Editing an antibody Fv against a DUF3489 domain-containing protein

The target is a DUF3489 domain-containing protein from Sphingomonadales, possibly a single domain of it: MTQDTPSKRRPRRMAREPQPEGAVAAPAKEPSHLDQLQDLLSRQGGATIADMVAATGWQQHSVRGAMAGALKKKRGLVITSDKIDGLRRYRASLPS

The starting Fv, with its heavy and light chains each numbered sequentially: VH: EVKLEESGGGLVQPGGSMKLSCAASGFFENLDEVDWVRQSPEKGLEWVAEIDFNGASGAIHYAESVKGRFTVSRDDSKSSVYLQMNSLRAEDTGIYYCSGDDGEYWGQGTLVTVSA VL: QVVLTQSPGIMSASPGEKVTITCSASSSLSNMYWFQQKPGTSPKLWIYSTSYLASGVPARFRGSGSGTSYSLTISRMEAEDAATYYCQQLSSYPYTFGGGTKLEIK

This is the structural model for those sequences.
């Protein structure tokens, strides 16, 4: 963590990977990595773990944790998957 | 984080039975699948069985060498998967691991020895 | 079932050497998984989906391959890399493993 003076604006870039104060992207309008994951998972065809790692730059355990926590529990997504040809492909939808 | 722990191994005679447990701590409901994998000096790592918790199936699959003798089951209230092993043979001897989500999680293993 | 053949079965490398371990499949696959195991411990996921490093795996490791030929490469051997490495396919049941490659430090 590395801004020296508390002047205020920052983005926030790398962490506890992402650790202390730790906030995710706070302000309003930029898509977060969670938004990117939800978008990938909502497309026809869904996403593999590798796809989600490539899109976010996160490690695979962080992607799995985000699906289990932030996407399912906080955002309420229904996430399903099937394994085809050695690759598990995840898909998400909002409950009606 | 999910942690897996196997138990129930020990010494058993050929033809005997034994039930192994795989207890998950943390987030059992977040596992996609659990596999049983065994290891011996002669055969190395050998996949034994899988239960898939996700998707439209809850399919269970077995290696041919154990089909008809081994049965996987689950108890969600105890966050556990079980491997019932019947008609045990000397070649079933090994360290049995439970493994989750394509090998992301592994227990420490439990030793099964099948010997007269 | 798909048979995975690893080569070599055992090898040694000095610190700093490039190491390549191969895994050949009896039929074409879309990807490969690799596990590291040290004596007295459980296997650990090392490389998934052919080329992606599992969490905590040093960047000197690389996975590659397609079809029937896959490899794990260490760009510069370090003492901590001494272990046995196994490949596994998850394309079809039964999910077979290779026989392992024991990598020793010289």
């Amino acid at each position: 963590m590395t801004q020296d003076t508390p002047s205020k604006r920052r983005p926030r870039r790398m962490a506890r990977e992402p650790q202390p104060e730790g906030a995710v992207a706070a302000p309003a309008k930029e898509p977060s990595h969670l938004d990117q994951l939800q978008d990938l998972l909502s497309r026809q065809g869904g996403a593999t773990i590798a796809d989600m790692v490539a899109a976010t730059g996160w490690q695979q355990h962080s992607v799995r944790g985000a699906m289990a926590g932030a996407l399912k529990k906080k955002r309420g997504l229904v996430i399903t998957s099937d394994k085809i040809d050695g690759l598990r492909r995840y898909r998400a939808s909002l409950p009606s | 984080e999910v942690k897996l722990e196997e138990s129930g191994g020990g010494l058993v005679q050929p033809g005997g039975s034994m039930k192994l447990s795989c207890a998950a701590s943390g987030f059992f409901e977040n596992l996609d699948e659990v596999d049983w994998v065994r290891q011996s000096p002669e055969k190395g790592l050998e996949w034994v069985a899988e239960i898939d918790f996700n998707g439209a199936s809850g399919a269970i699959h077995y290696a041919e060498s154990v089909k008809g003798r081994f049965t996987v089951s689950r108890d969600d209230s105890k966050s556990s998967v079980y491997l019932q092993m019947n008609s045990l043979r000397a070649e079933d001897t090994g360290i049995y691991y439970c493994s989750g989500d394509d090998g992301e999680y592994w227990g420490q293993g439990t030793l099964v020895t099948v010997s007269a | 079932q798909v048979v995975l053949t690893q080569s070599p079965g055992i090898m040694s490398a000095s610190p700093g050497e490039k190491v390549t371990i191969t895994c050949s499949a009896s039929s074409s696959l879309s990807n490969m998984y690799w596990f590291q195991q040290k004596p007295g411990t459980s296997p650990k996921l090392w490389i998934y989906s052919t080329s992606y490093l599992a969490s905590g795996v040093p960047a000197r490791f690389r996975g590659s391959g397609s079809g029937t030929s896959y490899s794990l490469t260490i760009s510069r051997m370090e003492a901590e890399d001494a272990a046995t490495y196994y490949c596994q396919q998850l394309s079809s049941y039964p999910y077979t493993f290779g026989g392992g490659t024991k990598l020793e430090i010289k």

Every structure and outcome here is a computed prediction, and none comes from a measurement.

Problem 1. How does light p.Tyr33Leu + light p.Leu90Asp, in CDR-L1 and CDR-L3, compare with the starting design?

Solution. It ranks far worse, so the starting design remains the incumbent, the best so far. There, light Tyr33 grazes target Gly86 and Leu87, while light Leu90 rests against Gly86 and shares a backbone hydrogen bond with it. The mutant cannot be placed reliably on the target. Losing an aromatic ring or bringing a charge up to this loop may be responsible, but the two edits cannot be separated.

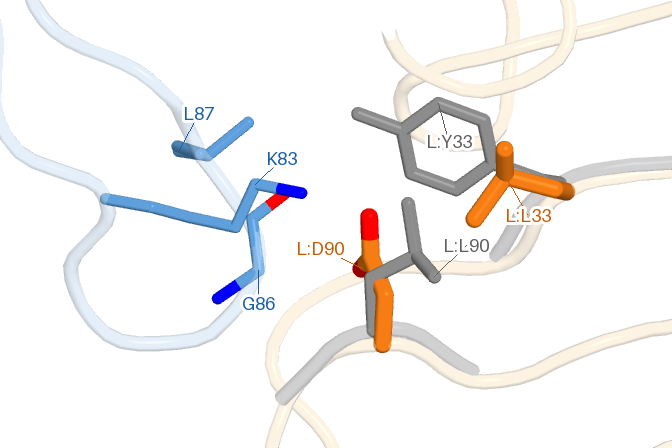
Light p.Tyr33Leu + light p.Leu90Asp is overlaid on the starting pose near target Lys83, Gly86 and Leu87, with old side chains gray, new ones orange and target residues blue. These views use one predicted model apiece and draw its polar contacts as dashes; the text counts only contacts that most of the models share.

Problem 2. What does the framework edit light p.Tyr48Trp do?

Solution. Predicted binding is improved, and the mutant becomes the incumbent. Tyrosine lies against target Ile49 and Gln60; tryptophan keeps these and also reaches Ala50 and Val53. Its larger ring probably covers this mostly nonpolar helical surface more fully. Elsewhere, light Ser91 gains a backbone hydrogen bond with target Gly86, light Asn31 leaves target Leu87, and heavy Glu104 loses its contact with target Gln60 and its salt bridge to Arg64.

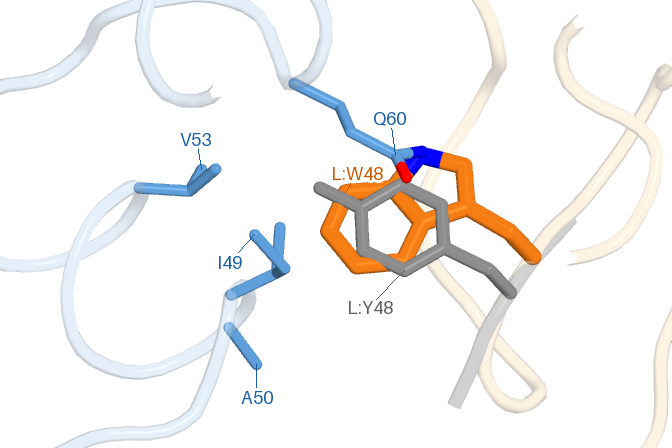
Light p.Tyr48Trp is shown with target Ile49, Ala50, Val53 and Gln60.

Problem 3. How does heavy p.Ala56Asn, in CDR-H2, fare?

Solution. It ranks about the same, and the incumbent stays. Alanine only brushes target Asp82, and asparagine brushes Ser81 and Asp82 without a steady hydrogen bond from its amide. The backbone bond between light Ser91 and target Gly86 disappears at no evident cost.

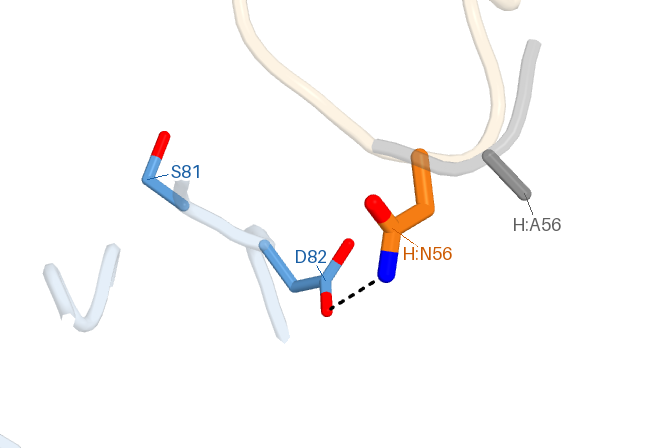
Heavy p.Ala56Asn appears beside target Ser81 and Asp82.

Problem 4. What follows from light p.Asn31Arg in CDR-L1?

Solution. This mutant is expected to be a stronger binder, and the edit is carried forward. The incumbent's asparagine has no lasting contact with the target, whereas arginine hydrogen-bonds to the backbone of target Asp85 and lies against Leu87. Its length and hydrogen-bond donors seem to suit this loop, though no salt bridge is modelled. Light Ser91 again loses its backbone bond with target Gly86.

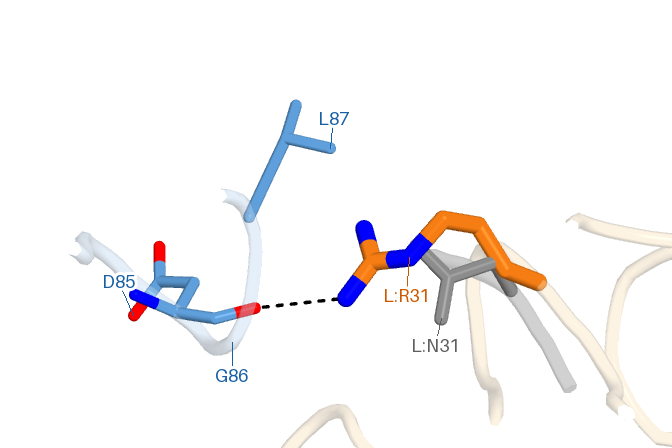
Light p.Asn31Arg is drawn with target Asp85, Gly86 and Leu87.

Problem 5. Where does heavy p.Asn30Ile + light p.Ser91Gly, in CDR-H1 and CDR-L3, rank?

Solution. It ranks about level with the incumbent, and neither edit is kept. Heavy Asn30 sits against target Ala68; isoleucine extends that contact to Arg64, and heavy Phe27 also meets Ala68. Light residue 91 only skims target Asp85 and Gly86 as either serine or glycine. The added packing brings no net gain in this pairing.

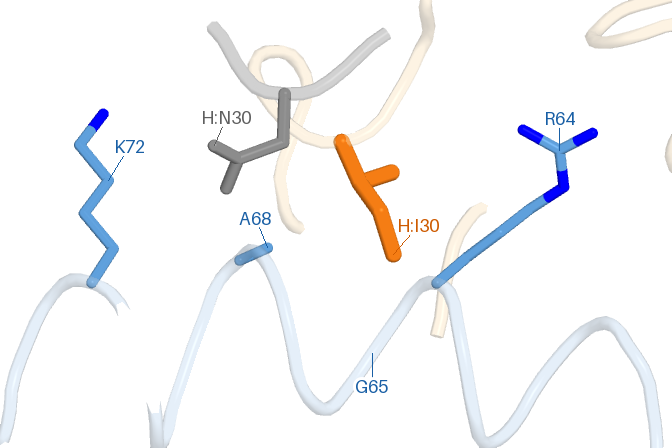
Heavy p.Asn30Ile is shown among target Arg64, Gly65, Ala68 and Lys72.

Problem 6. What happens when heavy p.Asp101Glu lengthens an acidic side chain in CDR-H3?

Solution. Predicted binding is essentially unchanged, so aspartate stays. Either acid lies against target Arg64 and forms a salt bridge with it. The long, flexible arginine can presumably accommodate the extra methylene group.

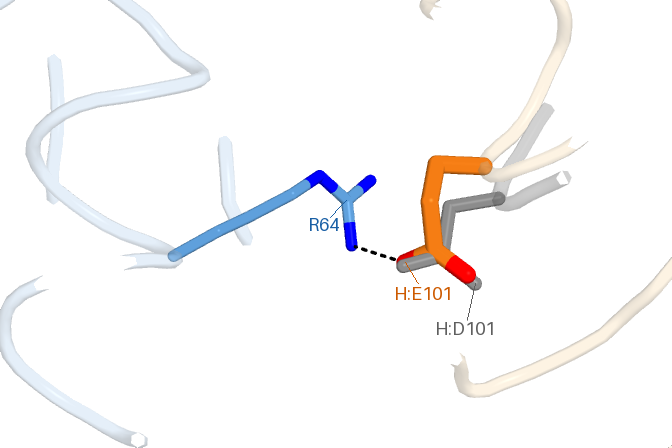
Heavy p.Asp101Glu appears next to target Arg64.

Problem 7. How does heavy p.Asp32Met + heavy p.Asn54Asp, in CDR-H1 and CDR-H2, affect the design?

Solution. Predicted affinity is much lower, and the incumbent stands. Heavy Asp32 forms a salt bridge with target Arg64, hydrogen-bonds to Tyr90, and nestles against Arg88 and Tyr90. Methionine preserves only the packing. Heavy residue 54 stays marginal, grazing target Ser81 and Arg88 as asparagine, and also Ile79, Thr80 and Asp82 as aspartate. The lost polar bonds of heavy Asp32 are the likelier cause, although this pair does not isolate them.

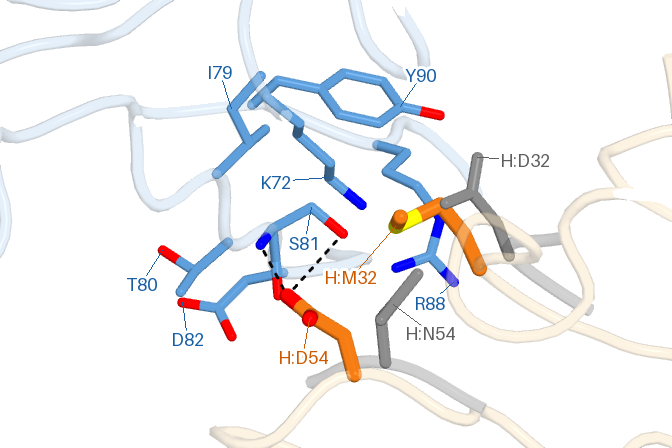
Heavy p.Asp32Met + heavy p.Asn54Asp is drawn with target Lys72, Ile79 through Asp82, Arg88 and Tyr90.

Problem 8. What is the effect of heavy p.Glu33Asp + light p.Ser92Pro, in CDR-H1 and CDR-L3?

Solution. The mutant outperforms the incumbent in silico, and both edits are adopted. Heavy residue 33 forms salt bridges with target Lys83 and Arg88 before and after, while light residue 92 has no steady target contact in either form. The gains lie elsewhere: light Ser91 now rests on target Asp85 and hydrogen-bonds to its backbone, and heavy Glu104 meets target Gln60 again. Proline may steady its loop, or the shorter acid may fit better, but neither edit can claim the credit alone.

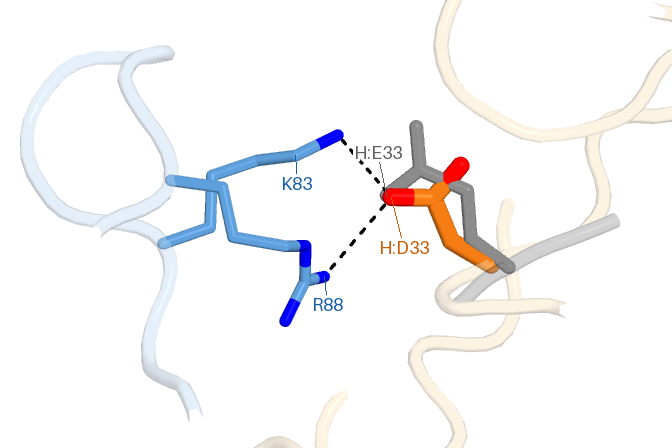
Heavy p.Glu33Asp is shown with target Lys83 and Arg88.

Problem 9. How does heavy p.Asp102Leu + light p.Ser55Thr, in CDR-H3 and CDR-L2, perform?

Solution. It underperforms by a wide margin in silico and is dropped. Heavy Asp102 forms a salt bridge with target Lys83, whereas leucine merely skims Lys83 and Gly86. Threonine keeps the hydrogen bond from light residue 55 to target His61 and adds packing there, and heavy Glu104 regains its salt bridge to target Arg64. Replacing an acid with a hydrocarbon beside the lysine plausibly outweighs these gains, though neither edit is tested alone.

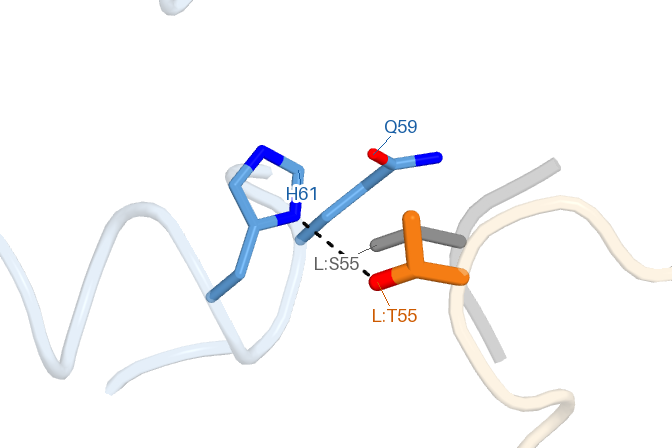
Light p.Ser55Thr appears beside target Gln59 and His61.

Problem 10. What does heavy p.Glu50Ser do in CDR-H2?

Solution. Predicted affinity is about the same, and glutamate is retained. Serine gives up the salt bridge to target Lys83 and makes no steady target contact, and light Tyr95 also loses its hydrogen bond to that lysine. The contacts do not explain why this costs so little; perhaps heavy Asp33 and Asp102 already balance the charge.

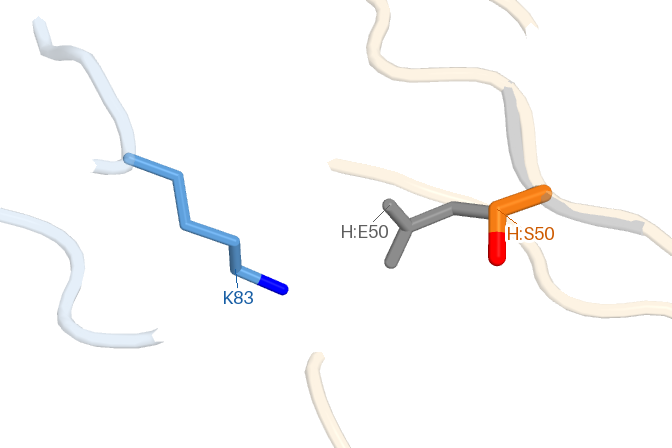
Heavy p.Glu50Ser is drawn near target Lys83.

Problem 11. How does the single CDR-H1 edit heavy p.Asp32Leu compare with the incumbent?

Solution. It is expected to be a far weaker binder and is discarded. No dependable pose emerges, so the new contacts are unknown. Leucine resembles aspartate in shape but cannot supply its salt bridge to target Arg64 or its hydrogen bond to Tyr90. Together with the methionine mutant, this suggests that the site calls for a carboxylate and that nonpolar bulk is no substitute.

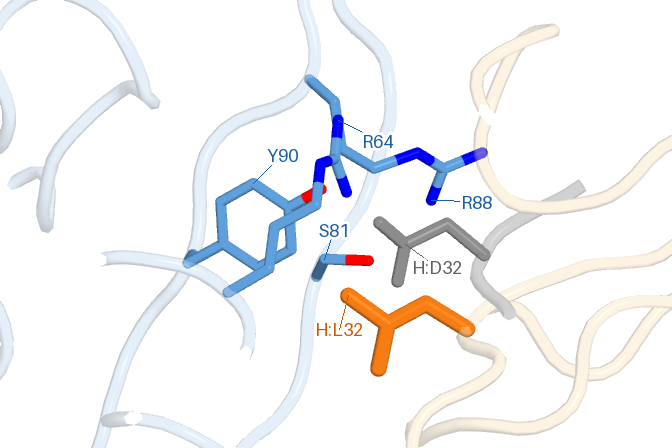
Heavy p.Asp32Leu is shown with target Arg64, Ser81, Arg88 and Tyr90.

Problem 12. What happens with light p.Ser91Gly on its own, now beside light Pro92?

Solution. Predicted binding is about unchanged, and serine stays. Serine lies against target Asp85 and bonds to its backbone, while glycine only grazes Asp85 and Gly86. Meanwhile light Ser55 gains packing and a backbone hydrogen bond with target Gln59. Either these changes offset each other or the light Ser91 contacts contribute little.

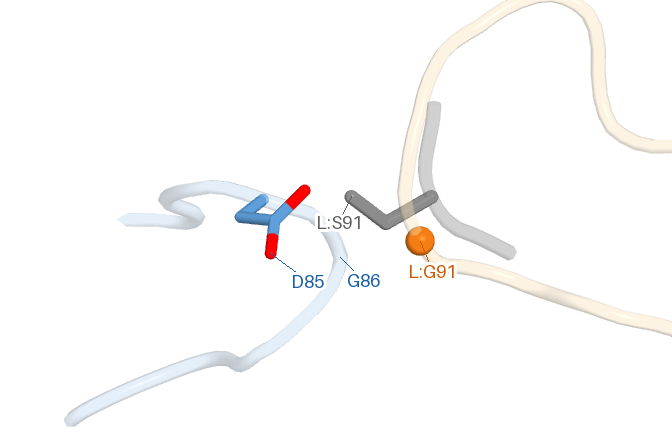
Light p.Ser91Gly appears next to target Asp85 and Gly86.

Problem 13. How does heavy p.Ala56Asn fare on the present incumbent?

Solution. It again ranks about the same and is not adopted. Alanine and asparagine alike make only glancing contact with target Asp82, which fits a position at the rim of the interface.

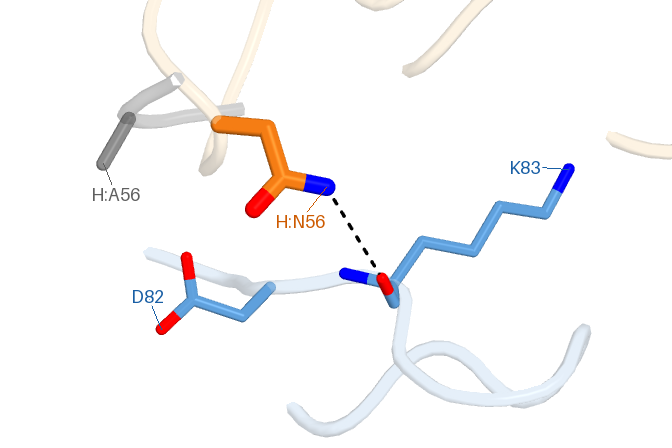
Heavy p.Ala56Asn is drawn with target Asp82 and Lys83.

Problem 14. What is the effect of heavy p.Val34Met in CDR-H1?

Solution. Predicted affinity hardly moves, so valine remains. Neither side chain steadily engages the target, despite following heavy Asp32 and Asp33 in the loop. Heavy Glu104 slips away from target Gln60 with no apparent penalty.

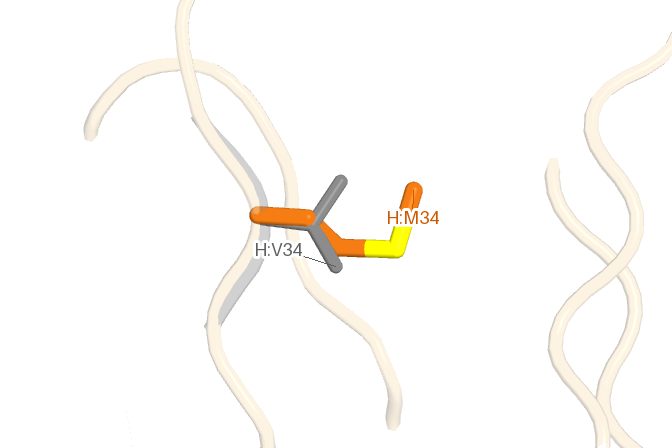
Heavy p.Val34Met is shown with no target residue near enough to draw.

Problem 15. Where does heavy p.Ala56Asn + light p.Leu29Arg, in CDR-H2 and CDR-L1, rank?

Solution. It roughly matches the incumbent in silico, and neither edit is kept. Heavy residue 56 still just brushes target Asp82, and light residue 29 has no stable target contact as leucine or arginine. Unlike light Arg31, this arginine finds no partner on the target.

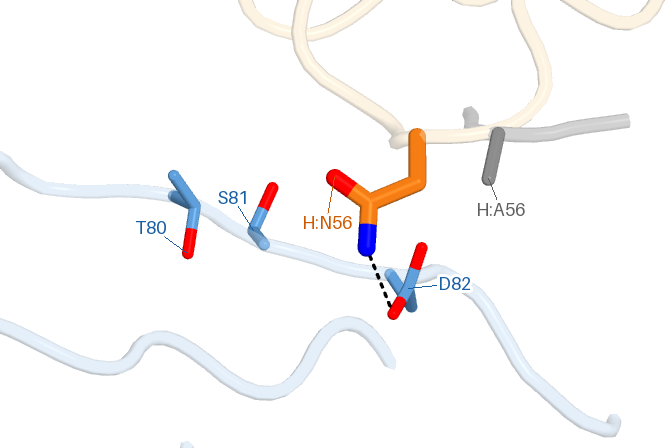
Heavy p.Ala56Asn appears beside target Thr80, Ser81 and Asp82.

The best design overall carries heavy p.Glu33Asp + light p.Asn31Arg + light p.Tyr48Trp + light p.Ser92Pro. It ranks far better than the start, and its interface is predicted with confidence.

Its sequence is: VH: EVKLEESGGGLVQPGGSMKLSCAASGFFENLDDVDWVRQSPEKGLEWVAEIDFNGASGAIHYAESVKGRFTVSRDDSKSSVYLQMNSLRAEDTGIYYCSGDDGEYWGQGTLVTVSA VL: QVVLTQSPGIMSASPGEKVTITCSASSSLSRMYWFQQKPGTSPKLWIWSTSYLASGVPARFRGSGSGTSYSLTISRMEAEDAATYYCQQLSPYPYTFGGGTKLEIK

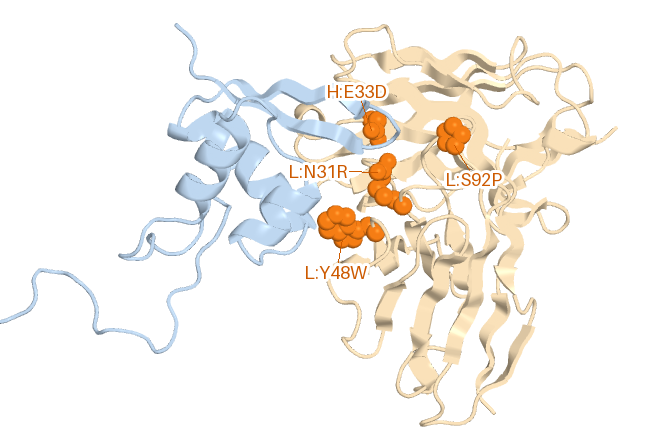
The whole final complex is shown with the target pale blue, the binder pale orange and the side chains that differ from the start as orange spheres.

The predictions favor a binder that meets the target's basic patch of Arg64, Lys83 and Arg88 with acids. Heavy Asp32 has the clearest support, pairing with target Arg64 and hydrogen-bonding to Tyr90. Around it, heavy Asp33 bridges target Lys83 and Arg88, heavy Asp52 meets target Arg88, and heavy Asp102 meets target Lys83. Heavy position 101 accepts either acid opposite target Arg64. Not every salt bridge appears necessary, since heavy Glu50 can become serine with little predicted effect.

On the light chain, the predictions favor a large aromatic, Trp48, over target Ile49, Ala50, Val53 and Gln60. Light Tyr52 shares that surface, and light Ser55 hydrogen-bonds to target His61. A long hydrogen-bond donor, light Arg31, suits the target's Asp85 backbone and Leu87. Light Pro92 and heavy Asp33 are supported only as a pair.

The main thing to avoid is a nonpolar residue at heavy position 32, and probably at heavy 102. Light p.Tyr33Leu + light p.Leu90Asp is also strongly disfavored, so the predictions support keeping tyrosine and leucine there, beside target Gly86.